User: I want to start with the surface that an 82-residue minibinder covers on a DUF721 domain-containing protein from Candidatus Doudnabacteria. Here are the two chains.
Target: MESLKNLLKQKKKGRGLNRPLQIYELFGVWNDRAKSYFGGKNIRCHPKFLRGKTLYVQVQGAALASELQLRHADLVKKINDHFGKKMVERIVFKL
Starting binder: GNVFGSYGGEFGYEAGDARQMAQNLIDILKQLIKENKNDPRIVRKLRRELTRFQRKIKKQRSESDIINAPAKAAVTIRKILQ

Predicted complex (target, then binder):
Amino acid sequence: MESLKNLLKQKKKGRGLNRPLQIYELFGVWNDRAKSYFGGKNIRCHPKFLRGKTLYVQVQGAALASELQLRHADLVKKINDHFGKKMVERIVFKL
Amino acid sequence: GNVFGSYGGEFGYEAGDARQMAQNLIDILKQLIKENKNDPRIVRKLRRELTRFQRKIKKQRSESDIINAPAKAAVTIRKILQ
Repeated sequence: MESLKNLLKQKKKGRGLNRPLQIYELFGVWNDRAKSYFGGKNIRCHPKFLRGKTLYVQVQGAALASELQLRHADLVKKINDHFGKKMVERIVFKL
Repeated sequence: GNVFGSYGGEFGYEAGDARQMAQNLIDILKQLIKENKNDPRIVRKLRRELTRFQRKIKKQRSESDIINAPAKAAVTIRKILQ
């Protein structure tokens, strides 16, 4: 009873806003995990949106895009580990 | 519309939208405060987070920092609503 009541209460509180909050969190997780391959320094990529389970990331420079693509499977795993579920199935890097 | 509801992912496409993303989160927080007006504990926590977030983005001028602040706020908001 309490668990179901809490779930219903949570949905009413958020009224369709839970998804946007998860997307903002995803963008932060993307930034943190992507930077880890480059010593934590800022890199010229910006997550733009999630459509279905495909994360679209704008990348400035073909070399950076290639480096990130080589790490695609690991990045997907790291993101999903954070959420404890399959939040993302693939990442598309757009120049 | 905000970045998540109107386009299947196209609205937040441009790097120059960082300020709009921050404003969208402010709008989400204000809406959540309105929807939870009958729970003073939640309203107090959401208002504290709204003030903290607005202060944080006012101090930050780089696009990267403005993009990352909403992510941290979203985590806090989600915990407040749990």
What does the binder sit on?

Expert: Mostly a helical face of the target, lined by Leu17, Leu21, Tyr24, Glu25 and Phe27, with Asn31 further along, a strand edge at His46 to Lys48, and Lys13 in a loop. The binder lays helices 1 and 3 across it: Met21, Leu25 and Ile28 from helix 1, and Pro70, Ala74, Ile77 and Arg78 from helix 3. Nothing here comes from a lab: the structures are modelled, and each effect is called from how a structure prediction model rates the interface.

User: Thinking about p.Pro70Ile/p.Ala71Gly in helix 3. Pro70 rests against the target's Tyr24, and Ala71 lightly touches Tyr24, Glu25 and Gly28. Worth it?

Expert: Very probably, yes. A large gain in binding is predicted, so both edits carry forward into the new parent. Ile70 still rests against Tyr24 and Gly71 keeps its light touches, but the binder resettles: its Asn24 hydrogen-bonds to Tyr24, Glu63 meets His46, and the Ser64 backbone bonds to Asn31. Proline suits the middle of a helix poorly, so removing it may help, though the pair is not separated.

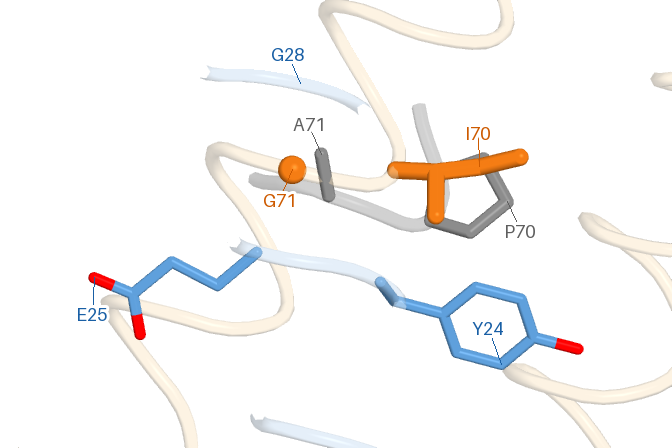
Binder edits p.Pro70Ile and p.Ala71Gly near the target's Tyr24, Glu25 and Gly28, with old side chains gray, new ones orange and target residues blue. Only one of the repeated predictions is pictured each time, with dashes for its possible hydrogen bonds; the discussion ignores those that don't recur across predictions.

User: Is p.Phe11Tyr/p.Met21Gln expected to be affinity-enhancing or affinity-reducing? In the parent, Phe11, in the N-terminal loop, lies on Tyr24, and Met21, in helix 1, lies on Tyr24 and Phe27.

Expert: Expected to be neither, so the parent stays. Gln21 keeps both contacts and adds His46, with side-chain hydrogen bonds to His46 and to the Pro47 backbone. Tyr11 gives up Tyr24 for a light touch on Phe49. The new polar bonds may be offset by that loss.

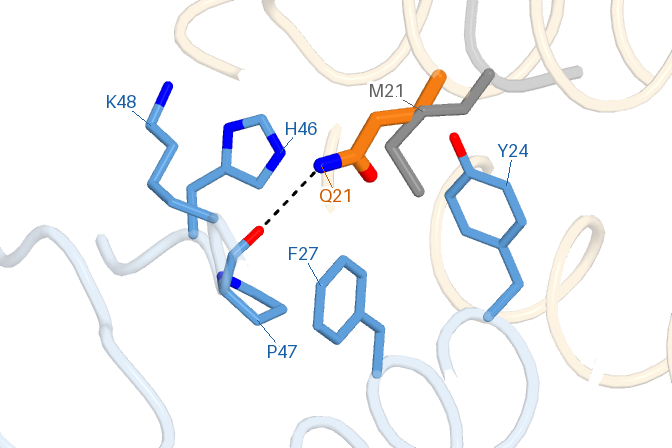
Binder edit p.Met21Gln beside the target's Tyr24, Phe27, His46, Pro47 and Lys48.

User: Would p.Glu10Tyr/p.Glu63Gln be a gain or a loss for binding to the target? Glu10, in the loop, sits against the target's Arg51, and Glu63, at the start of helix 3, hydrogen-bonds to His46.

Expert: Neither one, by prediction; the parent is unchanged. Tyr10 finds no lasting partner and Gln63 only grazes His46. Those contacts alone would suggest a loss, so they don't explain the level result.

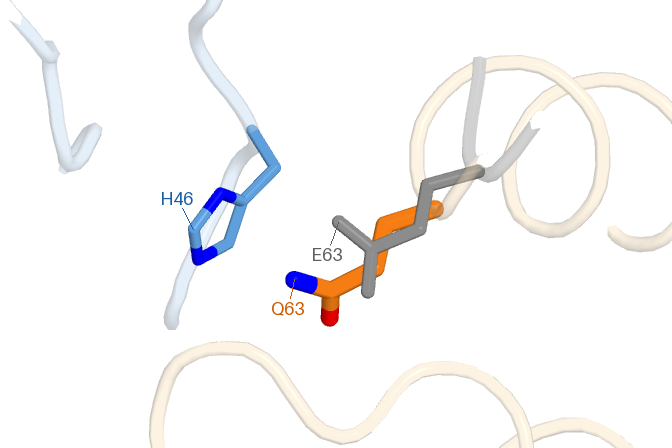
Binder edit p.Glu63Gln beside the target's His46.

User: Thinking about p.Phe11Trp/p.Tyr13Glu/p.Ile42Trp. Phe11 lies on Tyr24, Tyr13 grazes Lys48 from the same loop, and Ile42, in helix 2, grazes Lys13. Worth it?

Expert: Not for binding; no change is expected, and the parent stands. Trp11 reaches Pro20 as well as Tyr24, Trp42 sits more firmly on Lys13, and Glu13 still only grazes Lys48. Arg78 picks up Asn18, Leu21 and Gln22, while the binder's Asn24 loses its hydrogen bond to Tyr24. The larger aromatic surfaces may simply be paying for that lost bond.

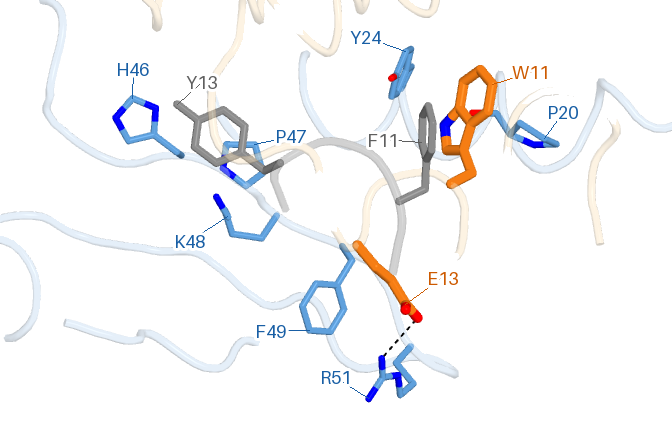
Binder edits p.Phe11Trp and p.Tyr13Glu near target residues including Pro20, Tyr24, Lys48 and Phe49.

User: Is p.Phe11Tyr/p.Glu14Pro/p.Met21Gln expected to be enhancing or reducing? Phe11 and Met21 touch what they did before, and Glu14, at the end of the loop, grazes Lys48.

Expert: Expected to be enhancing, by a plain margin, and all three edits join the parent. Pro14 now lies against Ile23, Tyr24 and Phe27. Gln21 again bonds to His46 and the Pro47 backbone, and Tyr11 has no steady contact. The other two edits were level without p.Glu14Pro, so this variant isolates the proline as what tips the prediction. Its compact nonpolar ring probably suits this greasy patch better than a charged glutamate.

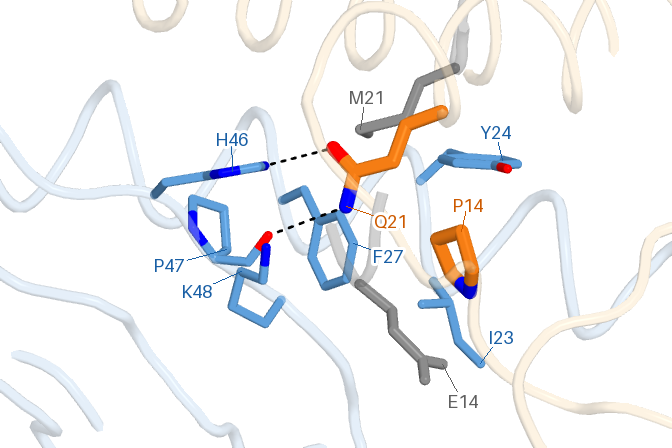
Binder edits p.Glu14Pro and p.Met21Gln near the target's Ile23, Tyr24, Phe27, His46, Pro47 and Lys48.

User: Would p.Phe4Ile/p.Ile28Lys/p.Ile77Gly be a gain or a loss? Phe4, in the loop, lies on Leu50 and Arg51. Ile28, mid-helix 1, covers Leu17, Leu21 and Tyr24, and Ile77, in helix 3, rests on Leu21.

Expert: Neither one is predicted, so the parent holds. Ile4 touches nothing steadily, Lys28 moves to Pro20, and Gly77 grazes Leu21. Leu32 gains Leu21, but Pro14 and Gln21 let go of Tyr24 and Asn24 loses its bond there. The contacts don't account for a level result; lysine's long, flexible chain may be easier to accommodate than its charge suggests.

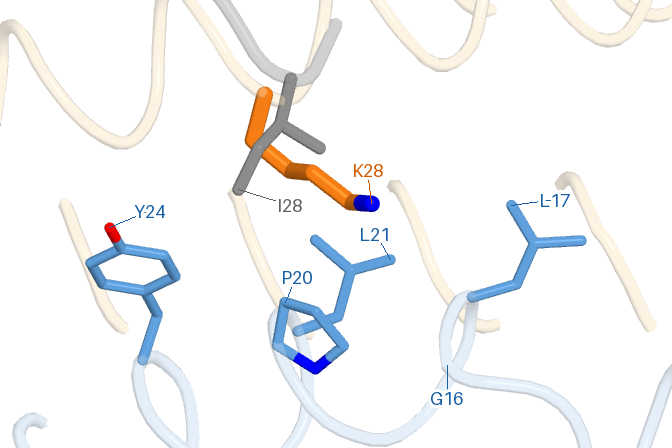
Binder edit p.Ile28Lys near the target's Gly16, Leu17, Pro20, Leu21 and Tyr24.

User: Thinking about p.Asn24His/p.Leu32Ala/p.Glu35Leu, all in helix 1. Asn24 hydrogen-bonds to the target's Tyr24, Leu32 rests on Leu17, and Glu35 grazes Lys12, Gly14 and Leu17. Worth it?

Expert: Probably, yes. A plain gain in binding is predicted, and the three edits become part of the parent. His24 keeps the bond to Tyr24 and also lies against it, while Ala32 and Leu35 make only light contacts. Ile28 gains Pro20, the Asn36 side chain bonds to the Lys13 backbone, and Pro14 loses Tyr24. The histidine ring may add contact with Tyr24, but the variant can't say which edit matters.

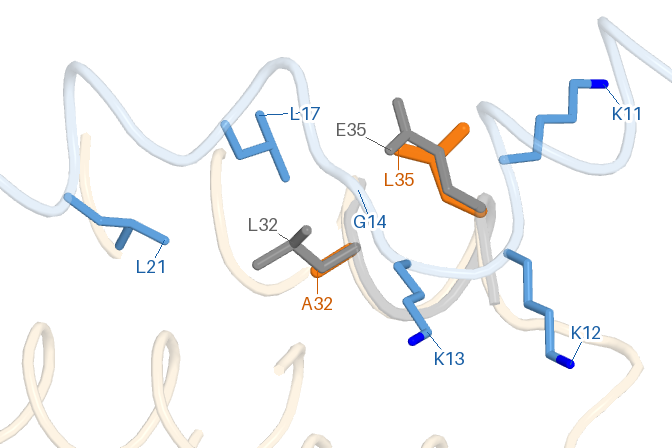
Binder edits p.Leu32Ala and p.Glu35Leu near target residues including Lys12, Lys13, Gly14, Leu17 and Leu21.

User: Is p.Ala18Arg/p.Ile28Trp expected to be enhancing or reducing? Both are in helix 1. Ala18 grazes His46, and Ile28 now covers Leu17, Pro20, Leu21 and Tyr24.

Expert: Expected to be strongly reducing; the parent is kept. Arg18 does bond to the Pro47 backbone, but Trp28 holds only Leu21. Gln21 loses Phe27 and its bond to the Pro47 backbone, and Ser62 loses Asn42. Tryptophan is probably too bulky for the space isoleucine fills, though Arg18 may share the blame.

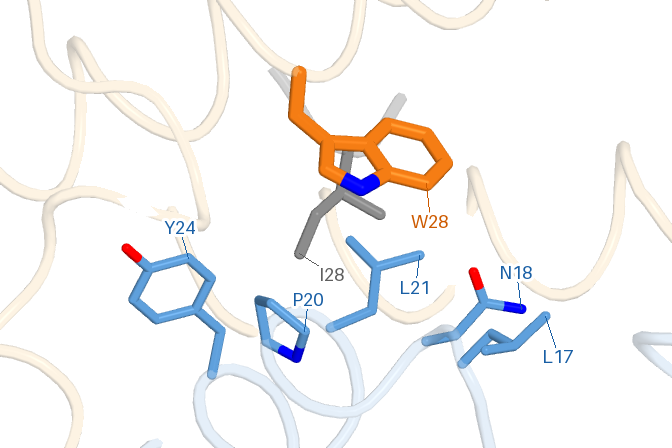
Binder edit p.Ile28Trp near the target's Leu17, Asn18, Pro20, Leu21 and Tyr24.

User: Would p.Glu63Leu/p.Ser64Gln/p.Arg78Ala, all in helix 3, be a gain or a loss? Glu63 grazes His46. Ser64 bonds to Asn31 and Asn42. Arg78 bonds to Asn18, lies on Leu21 and Gln22, and forms a salt bridge with Glu25.

Expert: Neither one, as modelled, and the parent stays. Leu63 sits on His46, and the Gln64 side chain bonds to the backbone of Ile43 and Cys45. Ala78 keeps only Glu25, without the salt bridge. The longer glutamine's new bonds may make up for what Arg78 gave.

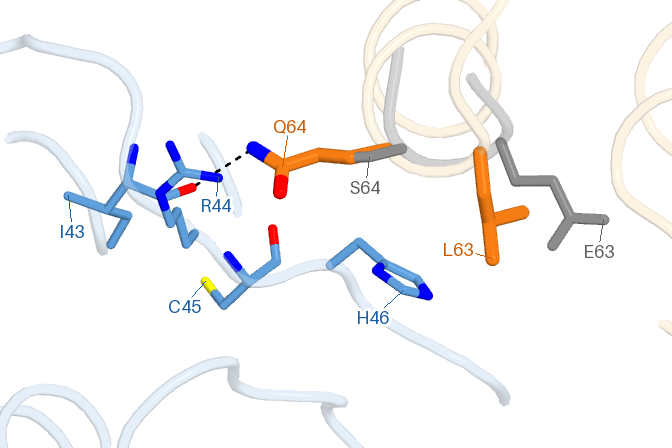
Binder edits p.Glu63Leu and p.Ser64Gln near the target's Ile43, Arg44, Cys45 and His46, with the old binder laid onto the new pose.

User: Thinking about p.Ser6Trp/p.Gly9Glu/p.Tyr13Phe in the loop. Ser6 and Gly9 have no steady contact with the target, and Tyr13 rests on Gln58. Worth it?

Expert: Not for binding; no change is expected, and the parent stands. Trp6 and Glu9 still reach nothing steadily, and Phe13 only grazes Tyr24. Asn36 loses its bond to Lys13. Side chains this far from the target probably have little to offer, whatever their chemistry.

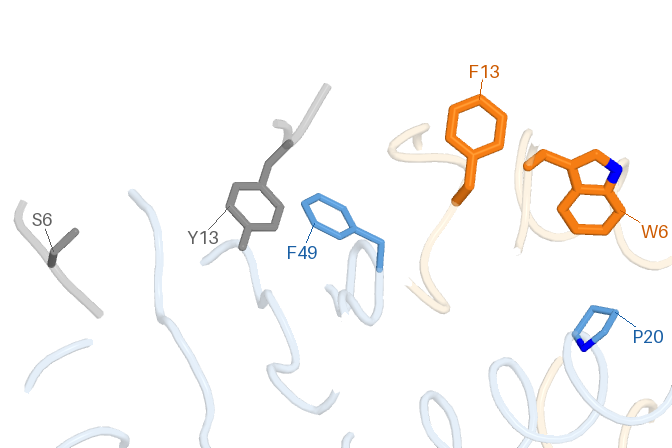
Binder edits p.Ser6Trp and p.Tyr13Phe near the target's Pro20 and Phe49, with the old binder laid onto the new pose.

User: Is p.Tyr13Arg/p.His24Asn expected to be enhancing or reducing? Tyr13 rests on Gln58, and His24 both bonds to and lies on Tyr24.

Expert: Expected to be neither; the parent is unchanged. Arg13 has no steady partner, Asn24 merely grazes Tyr24, and Asp65 loses its bond to Asn42. With so much contact given up, the level result isn't explained by what is visible.

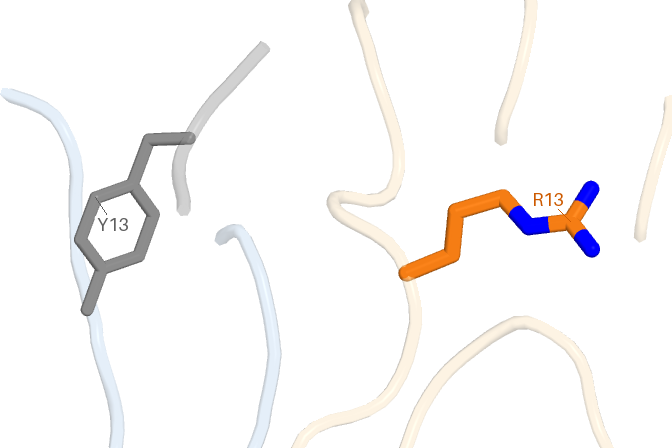
Binder edit p.Tyr13Arg, with the old binder laid onto the new pose and no target residue close enough to be drawn.

User: Would p.Leu25Phe/p.Ala74Met be a gain or a loss? Leu25, in helix 1, grazes Leu21 and Tyr24. Ala74, in helix 3, lies against Leu21, Tyr24 and Glu25.

Expert: A loss, and a large one by prediction, so the parent stays. The model no longer places the binder reliably, which leaves no new contacts to read. Both edits add bulk where the helices meet the target, and there may be no room for it; which one does the harm is unresolved.

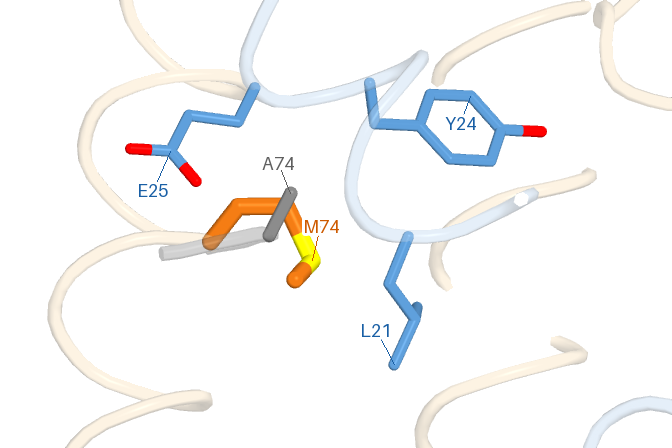
Binder edit p.Ala74Met near the target's Leu21, Tyr24 and Glu25.

User: Thinking about p.Asp17Ser/p.Asn68Asp/p.Gln82Asn. Asp17, starting helix 1, touches His46 and forms a salt bridge with Lys48. Asn68, in helix 3, bonds to Asn31, and Gln82, at the C-terminus, grazes Lys13. Worth it?

Expert: Probably not worth making; binding is predicted to stay level, and the parent is kept. Ser17 only grazes His46. Asp68 keeps Asn31 and gains a salt bridge with Lys35, while Asn82 grazes Lys13 and Asn18. One salt bridge goes and another arrives, which may be why the two roughly cancel.

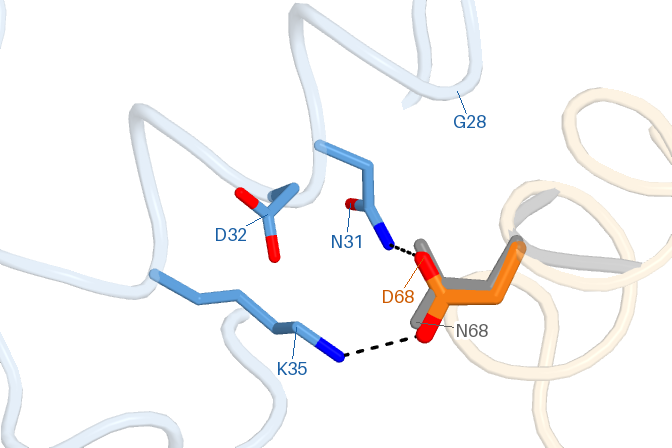
Binder edit p.Asn68Asp near the target's Gly28, Asn31, Asp32 and Lys35.

User: Is p.Leu25Ile/p.Leu81Tyr expected to be enhancing or reducing? Leu25 grazes Leu21 and Tyr24, and Leu81, near the end of helix 3, rests on Lys13.

Expert: Expected to be reducing, plainly so; the parent stays. Ile25 actually sits more firmly on Tyr24, but Tyr81 has no steady contact and Asn36 loses its bond to the Lys13 backbone. The larger, more polar tyrosine may not fit where leucine did, though the two edits aren't separated.

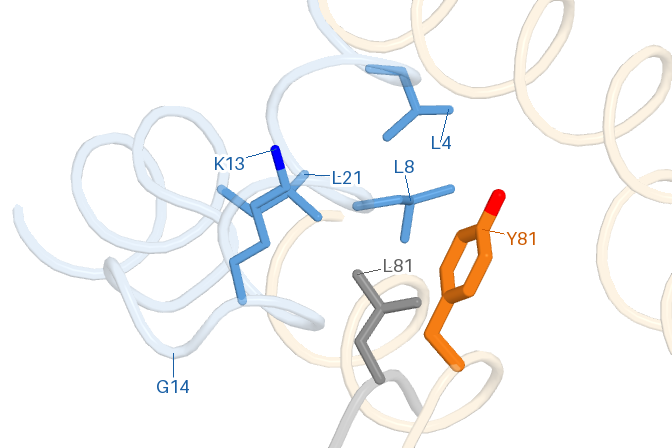
Binder edit p.Leu81Tyr near the target's Leu4, Leu8, Lys13, Gly14 and Leu21.

User: Would p.Gly9Ile/p.His24Val/p.Asn36Trp be a gain or a loss? Gly9 touches nothing steadily, His24 bonds to and lies on Tyr24, and the Asn36 side chain, late in helix 1, bonds to the Lys13 backbone.

Expert: A loss is predicted, of plain size, and the parent holds. Ile9 still has no partner, and Val24 keeps contact with Tyr24 but can't bond to it. Trp36 spreads over Gln10, Lys13 and Gly14, while Ile28 loses Leu17 and Pro20. Trp36's bulk may be shifting helix 1, but His24Val could contribute.

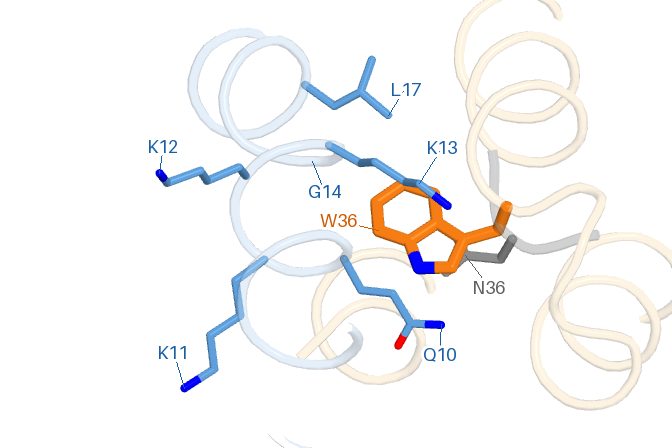
Binder edit p.Asn36Trp near target residues including Gln10, Lys13, Gly14 and Leu17.

User: Thinking about p.Val3Asp/p.Leu81Ile. Val3, near the N-terminus, grazes Phe93, and Leu81 rests on Lys13. Worth it?

Expert: Not for binding; no change is expected, so the parent stands. Asp3 loses its light touch, and Ile81 rests on Gly14 instead of Lys13. Isoleucine is about as large and as greasy as leucine, which probably explains why the swap is tolerated.

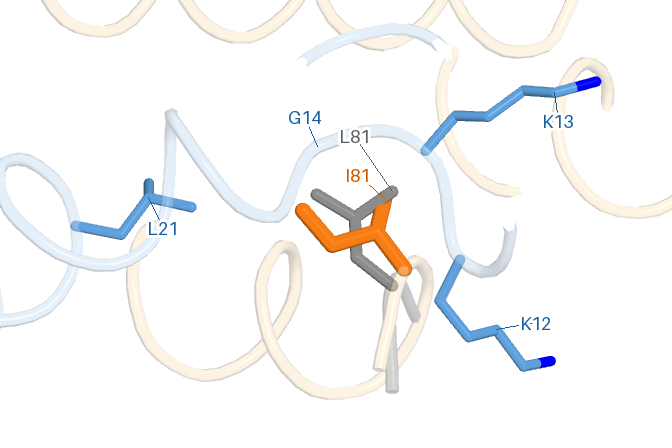
Binder edit p.Leu81Ile near the target's Lys12, Lys13, Gly14 and Leu21.

User: Is p.Val3Arg/p.His24Leu/p.Arg78Val expected to be enhancing or reducing? Val3 grazes Phe93, His24 bonds to and lies on Tyr24, and Arg78 has its salt bridge with Glu25, its bond to Asn18, and contact with Leu21 and Gln22.

Expert: Expected to be neither, and the parent remains. Arg3 reaches nothing steadily, Leu24 still lies on Tyr24, and Val78 rests on Leu21 and Glu25. Gln21 loses Phe27 and its bond to the Pro47 backbone. Nonpolar contact by Leu24 and Val78 may stand in for the polar bonds that go.

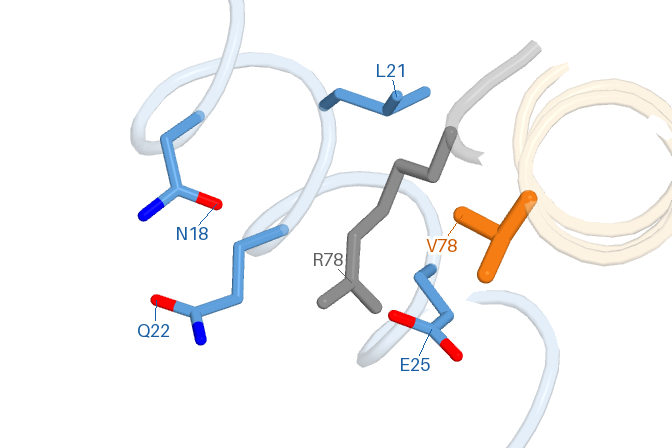
Binder edit p.Arg78Val near the target's Asn18, Leu21, Gln22 and Glu25.

User: Would p.Phe4Ile/p.Gln21Val/p.Asp65Glu be a gain or a loss? Phe4 has no steady contact now. Gln21 touches Tyr24, Phe27 and His46, and its side chain bonds to His46 and to the backbone of Pro47 and Lys48. Asp65, in helix 3, bonds to Asn42.

Expert: A loss, by prediction, and a plain one; the parent is kept. Val21 holds only Tyr24, Glu65 loses Asn42, and Ile4 just grazes Pro20. Valine can't form the hydrogen bonds glutamine made, a likely part of the loss, though Asp65Glu may add to it.

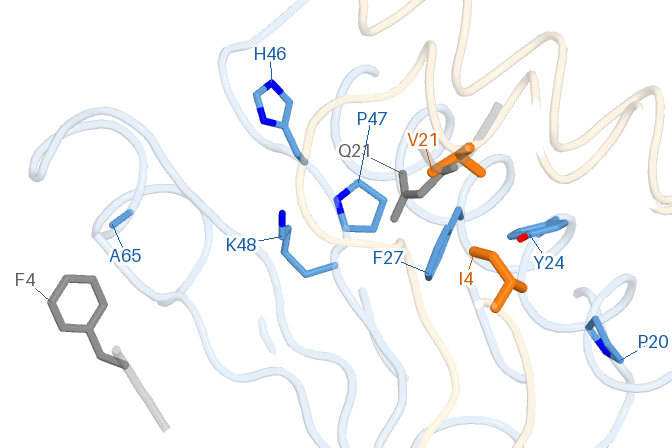
Binder edits p.Phe4Ile and p.Gln21Val near target residues including Pro20, Tyr24, Phe27, His46, Pro47 and Lys48.

User: So which design comes out on top, and what does this target want from a binder?

Expert: The parent that took in p.Asn24His/p.Leu32Ala/p.Glu35Leu is the overall best, predicted to bind far better than the start.
Final binder: GNVFGSYGGEYGYPAGDARQQAQHLIDILKQAIKLNKNDPRIVRKLRRELTRFQRKIKKQRSESDIINAIGKAAVTIRKILQ

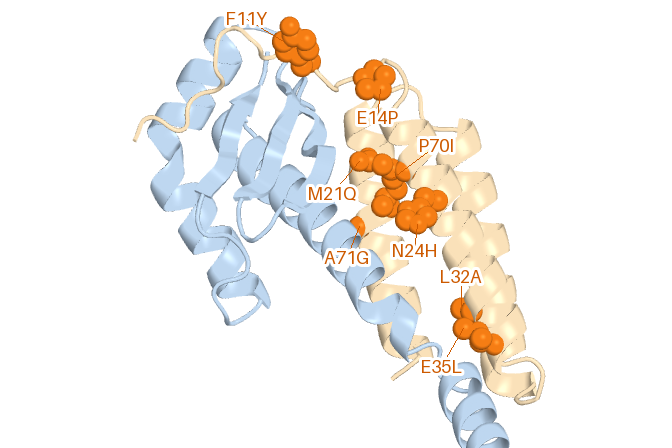
The whole final complex, with the target pale blue, the binder pale orange, and side chains that differ from the start as orange spheres.

Expert: The predictions favor a snug, mostly nonpolar fit over the target's Leu17, Leu21 and Tyr24, with polar bonds around the rim. Position 14 is the clearest lesson: proline there is favored on its own evidence. Ile70 with Gly71 is favored as a pair. Position 21 seems to want a side chain that is long and polar, able to reach His46 and the Pro47 backbone; valine there came with a loss.

Size matters along the helices. Leu25 and Ala74 are best left as they are, since enlarging both came with a collapse in the prediction. Position 28 suits isoleucine and may tolerate lysine, but tryptophan came with a large fall. Position 81 accepts leucine or isoleucine, while tyrosine came with a loss. Asn36 is safer than tryptophan.

Other sites look forgiving. Position 24 stays level with asparagine or leucine in place of histidine, though valine appeared in a losing set. Arg78's salt bridge with Glu25 looks replaceable, and changes at positions 3 and 13 make little predicted difference. Most of these edits were tried in company, so only the proline at 14 has been singled out; the rest are leanings, and whether any of these designs really binds is unknown.